How do you get a grip on a patch of protein made mostly of charges and small polar side chains? That is the problem posed by our target, a DUF2470 domain-containing protein from Picosynechococcus. Its site offers a threonine-rich turn between two strands, with histidine, arginine and acidic residues alongside. Burying such groups means taking away their water, so a binder has to offer something in return.

The target sequence is: MSEIITSAVSDRICNHMNKDHGDAVLLYAKHFGQCHRAEAAKMLSLDETGMALEVTDTTGTEAVRIPFPKTLANAKEAHTVLVEMMQAAQGNPT

Our starting binder is an antibody Fv: VH: QITLKESGPTLVKPTQTLTLTCTVSGFSLTKNAVHWIRQPPGKALEWLGVILYDDKKFYNAAFMSRLTITKDNSKNQVVLTMNNMDPVDTATYYCARIVRYFKVLDYWGQGTLVTVSS VL: DIQMTQSPSSLSASVGDRVTITCKASQDIYKYLAWYQQKPGKAPKLLIYDASNRFTGVPDRFSGSGYGTDFTFTISSLQPEDIATYFCQQSNRTPYTFGQGTKLEIK

Predicted structure:
């Protein structure tokens, strides 16, 4: 039984990703967000359709929306998709 | 008129700390990033780091342990501090501006030669 | 770090000649390459950004092209005042890295 994606679930996931997986968040920005020159990124929120990132390069900071490949049903599915996206960005750079 | 000017000591002894000041004019540090770059005599330029308009910083990992960049927006000054200087750090030090729209180093200071020797 | 390999290291040409300098990146830098002119004792001067865009005030005899890893800088008709060292710089990813330079001399 996994939680639906509320604002509280979003905050928990973002805090975890930003604390423990900052490299993955940067890869999402560079690979899926086309932010080729990004130096840092922070996950601000996510919902069932995508995530909002704060992306920083050597000129400043801006917000970027990254859609998920599918609509998420719950927090377990968010975890699965985030892992799959990280693996895709690492193994198949675009 | 946009200008950047480096100032500070021209001779530093090994192990001492170098402090260089970049004084800017014609643009605001609240809207523009400033980079530090050096050029050892006869060698390629080496990028040291950048301070952004919101005080975020990125450093070259090769210098990160001994490099600090700070600024004072009201004084139009960006300060480079490099600890534990060595003769291999002898170089001309430049500050340069990057502007958000073009994302390029479009204006450079004249540079200051810093010699590190006993 | 992204290595920038520039060639040739030096070049001698006559006034009016077409001069070509190349720069190769060790990984994809897309269009994020700049070309600089540096005269002795002076700071670098930006000529070309984003591989092919001339910076403000740069004469149209200076041009650049390329994308990805292979980049070319051209002076279409060399002038006496073009004696300098020219180098490329990638701005795709920090640390920014520079080519070793091409010293251009007039015959």
């Amino acid at each position: 039984m996994s939680e639906i994606i509320t604002s509280a679930v979003s905050d928990r996931i973002c805090n975890h990703m930003n604390k423990d997986h900052g490299d993955a968040v940067l890869l999402y920005a560079k690979h899926f967000g086309q932010c080729h020159r990004a130096e840092a990124a922070k996950m601000l929120s996510l919902d069932e359709t995508g995530m909002a990132l704060e992306v920083t390069d050597t000129t400043g900071t801006e917000a970027v929306r990254i859609p998920f490949p599918k609509t998420l049903a719950n927090a377990k599915e968010a975890h699965t998709v985030l892992v799959e996206m990280m693996q895709a960005a690492q193994g198949n750079p675009t | 008129q946009i200008t950047l000017k480096e100032s500070g000591p021209t001779l530093v002894k090994p192990t001492q700390t170098l402090t260089l000041t970049c004084t800017v004019s014609g643009f605001s540090l609240t809207k523009n990033a400033v980079h530090w770059i050096r050029q050892p005599p006869g060698k390629a330029l080496e990028w040291l780091g950048v301070i952004l308009y919101d005080d975020k910083k990125f450093y070259n990992a090769a210098f990160m342990s001994r490099l600090t960049i700070t600024k004072d927006n009201s004084k139009n000054q960006v300060v480079l501090t490099m600890n534990n200087m060595d003769p291999v750090d002898t170089a001309t030090y430049y500050c340069a501006r990057i502007v958000r729209y073009f994302k390029v180093l479009d204006y450079w200071g004249q540079g200051t030669l810093v010699t590190v020797s006993s | 770090d992204i290595q920038m390999t520039q060639s040739p290291s030096s070049l001698s040409a006559s006034v009016g000649d077409r001069v070509t300098i190349t720069c190769k990146a060790s990984q994809d830098i897309y269009k994020y390459l700049a070309w600089y002119q540096q005269k002795p004792g002076k700071a670098p001067k930006l000529l070309i950004y984003d591989a092919s865009n001339r910076f403000t005030g740069v004469p149209d005899r200076f041009s650049g092209s390329g994308y990805g890893t292979d980049f070319t800088f051209t002076i279409s008709s060399l002038q006496p005042e073009d004696i300098a060292t020219y180098f490329c710089q990638q701005s795709n990813r920090t640390p920014y890295t520079f080519g070793q330079g091409t010293k251009l001399e007039i015959k």

I call its heavy and light chains HC and LC, and number each sequentially. Every structure here is predicted, and the effect of each substitution is inferred from those predictions, with nothing measured.

We begin with HC A33->S and HC V99->S, in the first and third heavy-chain loops, where the old residues only graze target T58 and T59, respectively. If we introduce both, what we see is tighter predicted binding. HC S33 hydrogen bonds to the backbone of target T58, and HC H35 now rests against that threonine, while HC S99 stays marginal. The hydroxyl at HC 33 is a plausible cause, though the substitutions come together. This design becomes the parent, the best so far, on which we build.

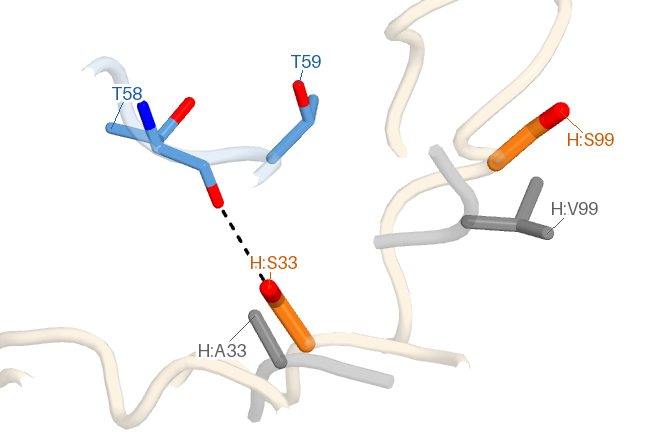
HC A33->S and V99->S beside target T58 and T59, with old side chains gray, new ones orange and target residues blue. Here and below, any dashes link polar atoms that lie close in one sampled model; only those that persist from model to model count as bonds in the text.

Next come HC K56->V, F58->L and S99->G. The lysine hydrogen bonds to target T61, the phenylalanine lies against target E39 and T56, and the serine brushes target T59. This variant is one to drop, as it is predicted to bind worse. It has no reliable modelled placement, so I can only suggest that leucine covers the two strands less well than a flat ring.

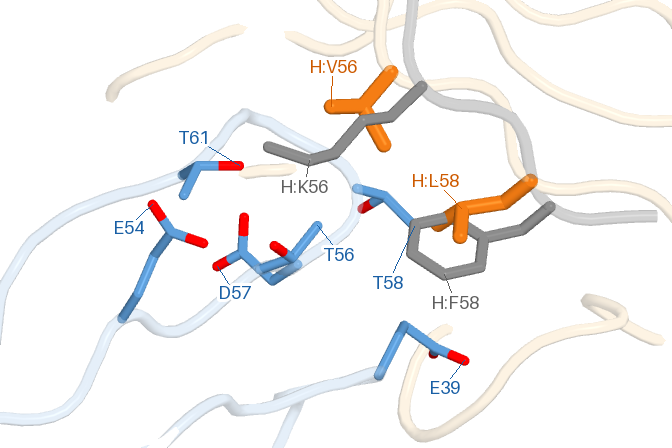
HC F58->L and K56->V near target E39, T56 and T61.

Now take HC K56->I with HC K103->D. The first lysine bonds to target T61; the second, in the third heavy-chain loop, lies against target R37 and T59 and forms a salt bridge with D57. Relative to the parent, the pair is predicted to strongly disfavor complex formation. The new contacts are uncertain, but an acid facing target D57 would probably turn attraction into repulsion.

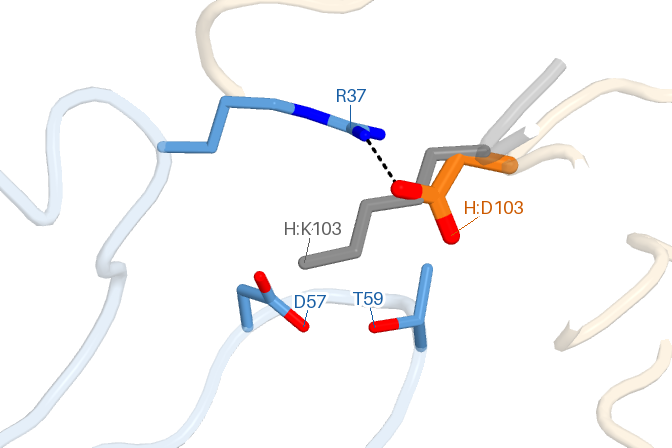
HC K103->D with target R37, D57 and T59.

A single change is made in the third light-chain loop: LC R93->K, where arginine skims target K30 and E39. The predicted outcome for binding is essentially no change. Lysine still skims target E39, and trading one positive charge for another at the rim apparently matters little.

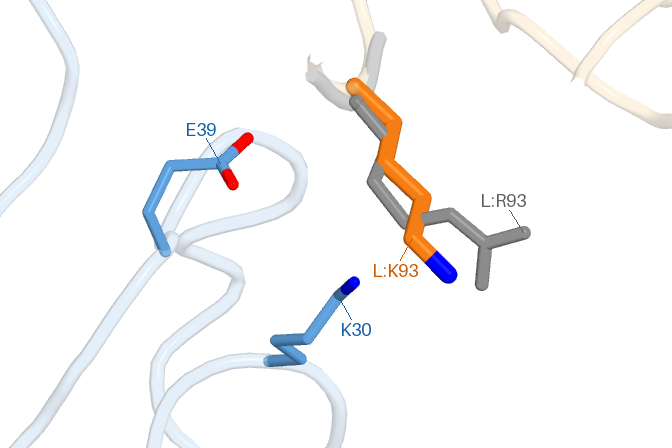
LC R93->K beside target K30 and E39.

Consider HC I98->H, LC Y30->V and LC T94->K. The isoleucine leans on target T59, the tyrosine on target H36, and the threonine holds target E39 through backbone and side-chain hydrogen bonds. If we introduce all three, we see much looser predicted binding. No dependable arrangement emerges. Lysine might seem a natural partner for glutamate, but it may be too long here, and either companion substitution could also cost packing.

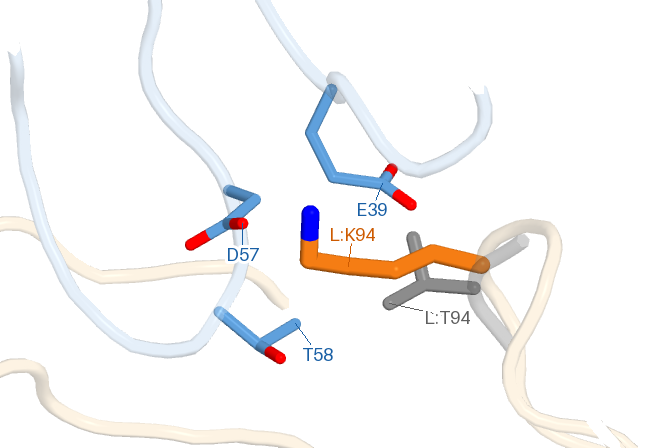
LC T94->K, laid onto the parent's pose, near target E39, D57 and T58.

The next design combines HC F58->Y, LC Y30->T and LC Y96->S. These rings cover target E39 and T56, H36, and T58, respectively, and LC Y96 also hydrogen bonds to T58. We drop this variant, whose predicted binding is far worse. Its placement is unresolved, but shrinking two tyrosines plausibly removes much of the light chain's contact surface.

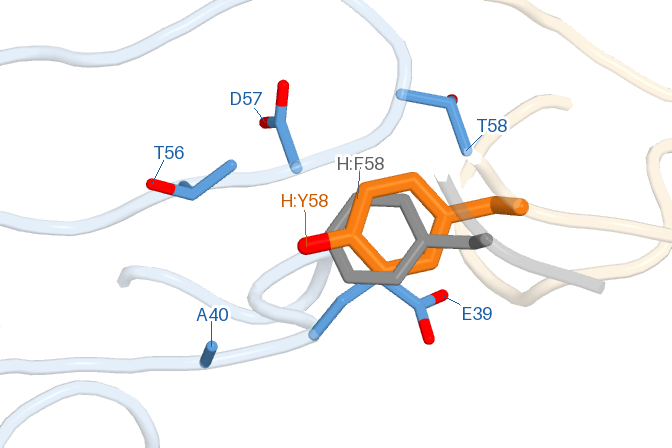
HC F58->Y near target E39, T56 and T58.

Here are LC Y30->I, N92->S and R93->W. The tyrosine touches target H36 and bonds to the backbone of the target's own T94; the other two make glancing contacts around target E39. Relative to the parent, the set seems to leave predicted complex formation unaffected. LC I30 still meets target H36, LC S92 stays peripheral, and LC W93 spreads over target L26 and E39. Elsewhere, HC Y53 gains a hydrogen bond and HC S33 loses one. So LC 30 may not need a ring, unless the tryptophan is compensating. The parent stays.

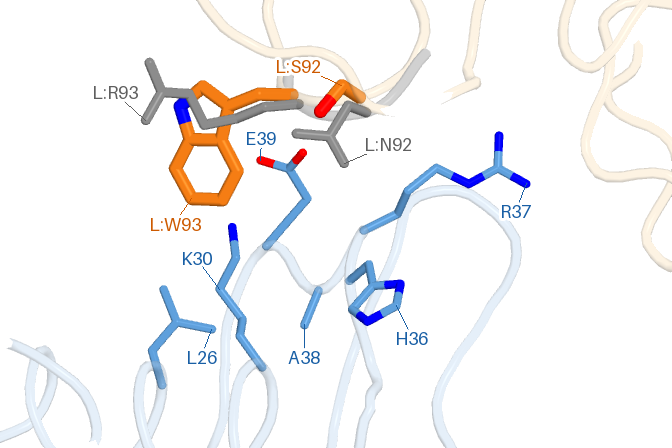
LC R93->W and N92->S with target L26, H36, R37 and E39.

Three changes are made: HC K56->L, HC R100->K and LC K31->E. The first old residue bonds to target T61, the second grazes target T59, and the third has no lasting contact. The computed outcome is binding much as before. HC L56 only brushes target T56, and the other two remain as peripheral as they were. The lysine's hydrogen bond therefore looks dispensable.

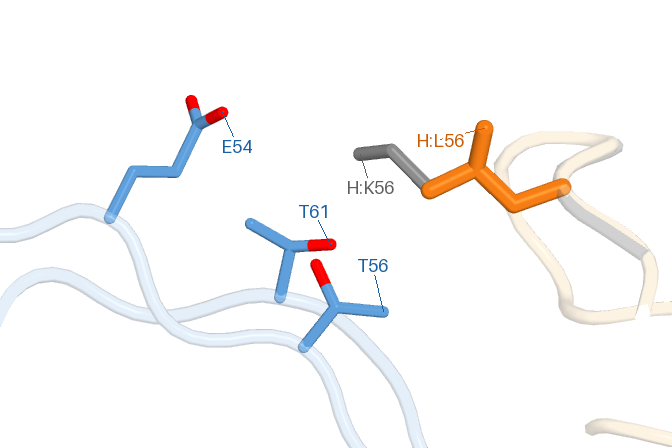
HC K56->L near target E54, T56 and T61.

Now we try HC D54->N, K56->I and Y101->E. The aspartate and lysine, in the second heavy-chain loop, both hydrogen bond to target T61, while the tyrosine has no consistent partner. If we introduce these, we see tighter predicted binding. HC N54 keeps the bond, HC I56 settles against target T56, and HC E101 stays unengaged. Isoleucine may suit the threonine's methyl group, although no one substitution can claim the gain. All three pass into the new parent.

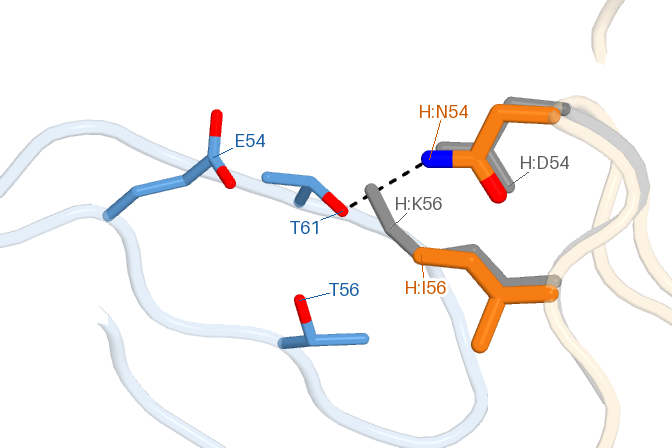
HC K56->I and D54->N with target E54, T56 and T61.

In HC V50->L with HC K103->H, we replace a valine just within reach of target T58 and the lysine paired with target D57. The variant is a drop, with weaker modelled binding. Leucine now presses on target T58, and histidine hydrogen bonds to target R37, D57 and T59. But the salt bridge is gone, along with hydrogen bonds from HC S33 and LC S91. A mostly neutral histidine may be a poor substitute for a full charge.

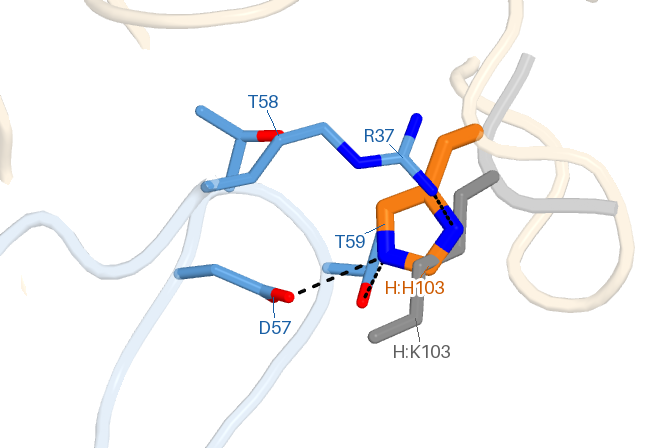
HC K103->H among target R37, D57, T58 and T59.

Next are HC I56->L, LC Y30->S and LC T94->L, at residues that meet target T56, H36 and E39, respectively. Relative to the parent, they are predicted to strongly disfavor the complex. HC L56 makes only light contact, LC S30 lets go of target H36, and LC L94 touches target E39 and T58 without hydrogen bonding. LC Y32 loses target H36 too. Uncovering the histidine while putting a greasy side chain against a carboxylate probably adds up.

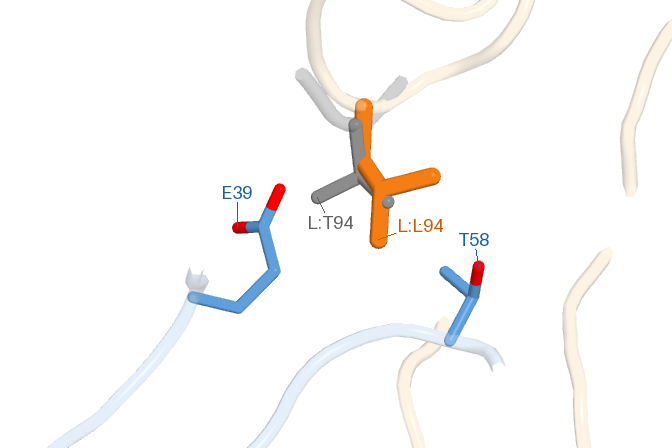
LC T94->L beside target E39 and T58.

Two changes are made: HC S33->T and LC T94->N, where the old residues hydrogen bond to the target's T58 backbone and E39, respectively. The predicted outcome is no real change. Those bonds disappear, but HC V50 and F58 gain packing around target T58, which may compensate. Neither set of bonds appears indispensable, and a compact polar residue seems acceptable beside target E39.

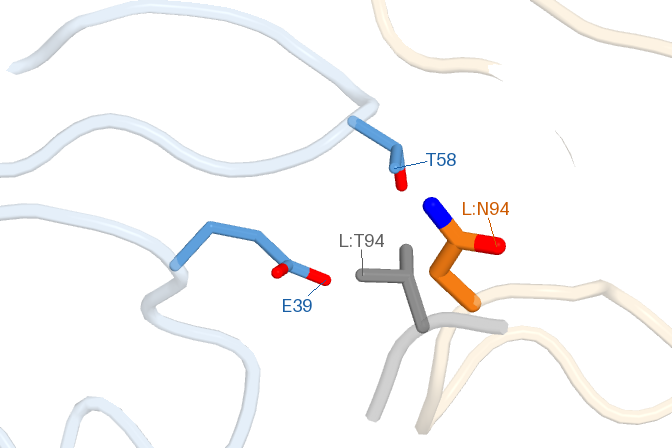
LC T94->N beside target E39 and T58.

Take HC H35->Q, HC V50->H and LC Y30->T. The histidine rests on target T58, the valine grazes it, and the tyrosine covers target H36. If we introduce these, we see far looser predicted binding. The binder shifts: neither new HC residue holds a contact, HC L52 leaves target T58 and G60, and LC T30 meets target P67. Remodelling the pocket around target T58 may be what unseats the turn.

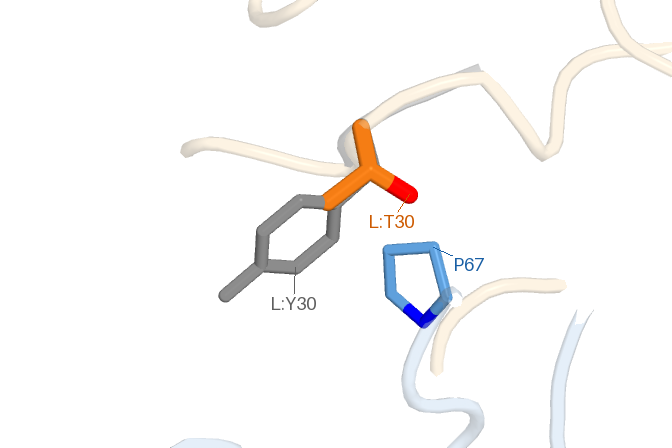
LC Y30->T near target P67, with the parent laid onto the new pose.

Then we have HC L52->R, LC R93->I and LC Y96->L. The leucine lies over target T58 and G60, the arginine skims target E39, and the tyrosine both touches and hydrogen bonds to target T58. This variant is dropped, since it is expected to bind far worse. There is no trustworthy geometry to inspect, but a long charged side chain over the turn and the loss of the tyrosine could each disturb the fit.

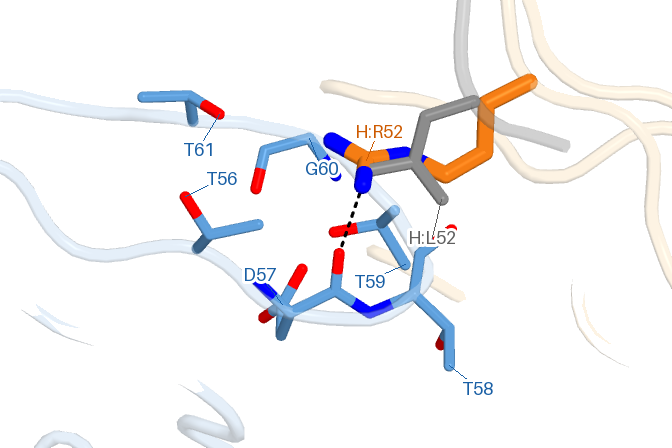
HC L52->R along target T56 through T61.

HC E101->Q and LC N92->I alter one residue without a steady partner and one that brushes target H36, R37 and E39. Relative to the parent, they seem to leave modelled complex formation unaffected. Neither new side chain engages further. LC Y32 gains a hydrogen bond to target H36, and target R37 trades its bond with LC S91 for a salt bridge with LC D50. Both substituted positions look permissive.

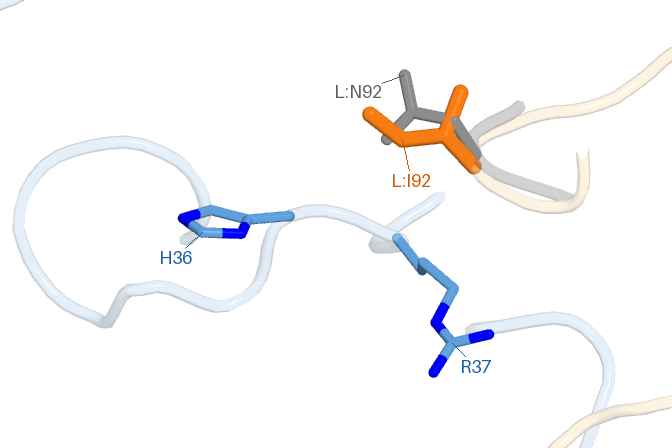
LC N92->I near target H36 and R37.

Another pair of changes is made: HC N54->D, at a residue bonded to target T61, and LC Y30->N, at the ring on target H36. The outcome for predicted binding is a decline. Aspartate keeps the hydrogen bond, whereas LC N30 loses the histidine. Lost packing is the visible explanation, though the restored negative charge at HC 54 could contribute.

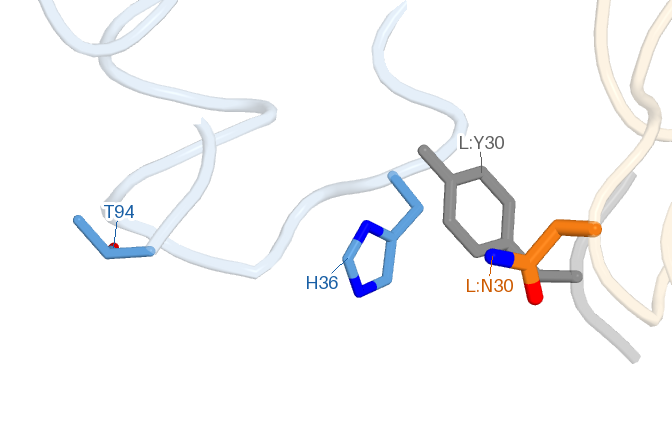
LC Y30->N with the target's H36 and T94.

HC K103->Q changes only the lysine that lies across target R37 and T59 and pairs with D57. If we introduce it, we see looser predicted binding. Glutamine keeps the packing and hydrogen bonds to target R37, yet has no salt bridge to target D57. Together with the aspartate and histidine designs, this suggests that the positive charge itself matters.

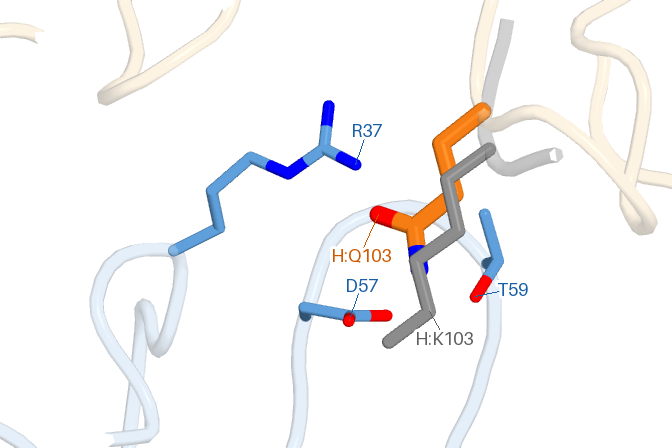
HC K103->Q with target R37, D57 and T59.

With HC Y53->P, we replace a ring in the second heavy-chain loop that covers target G60 and hydrogen bonds to the backbone of target T61. This variant is a keeper, predicted to bind better. Proline merely grazes target T59, and HC I56 loses its packing against target T56, so the contacts do not explain the gain. Proline might hold the loop in a useful shape, but that is conjecture.

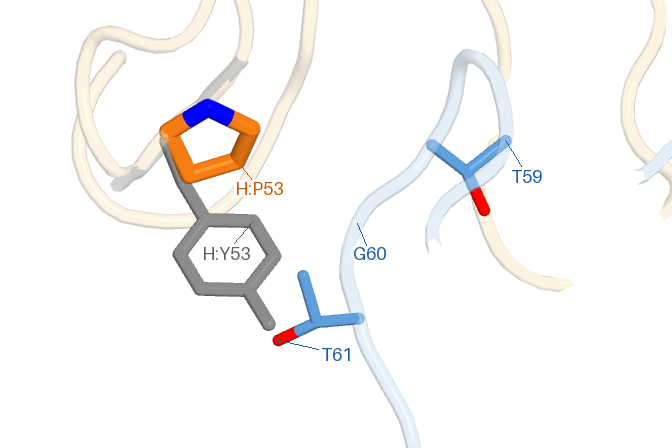
HC Y53->P beside target T59, G60 and T61.

That design is the best of the series, carrying HC A33->S, Y53->P, D54->N, K56->I, V99->S and Y101->E with an unchanged LC. Its predicted binding is far better than the start's, with moderate confidence in the modelled interface.

Its sequence is: VH: QITLKESGPTLVKPTQTLTLTCTVSGFSLTKNSVHWIRQPPGKALEWLGVILPNDIKFYNAAFMSRLTITKDNSKNQVVLTMNNMDPVDTATYYCARISREFKVLDYWGQGTLVTVSS VL: DIQMTQSPSSLSASVGDRVTITCKASQDIYKYLAWYQQKPGKAPKLLIYDASNRFTGVPDRFSGSGYGTDFTFTISSLQPEDIATYFCQQSNRTPYTFGQGTKLEIK

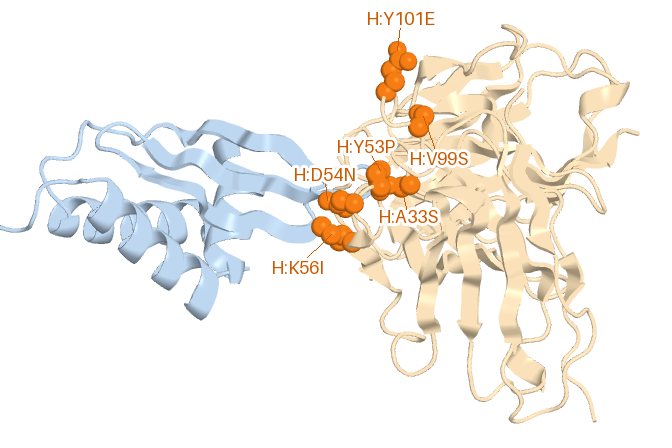
The whole complex, with the target pale blue, the binder pale orange and side chains that differ from the start as orange spheres.

So what does this target want? The predictions favor a close enclosure of its T58 and T59 turn, with nonpolar packing from HC L52 and I98, rings at HC H35 and LC Y96, and a small hydroxyl-bearing residue at HC 33. They favor lysine at HC 103 to pair with target D57, while LC Y32 and S91 attend to target R37. Target H36 appears to want a sizeable hydrophobic partner at LC 30, tyrosine or perhaps isoleucine. Target E39 is best served by HC F58 and a compact polar residue at LC 94. In the second heavy-chain loop they favor HC P53, along with HC N54 and I56, whose separate contributions remain unresolved.

What they disfavor is removing the charge at HC 103 and, judging from combined substitutions, shrinking LC 30 or LC 96, putting lysine or leucine at LC 94, or crowding the pocket around target T58. The room for variation lies at the rim, at LC 92, LC 93 and HC 101.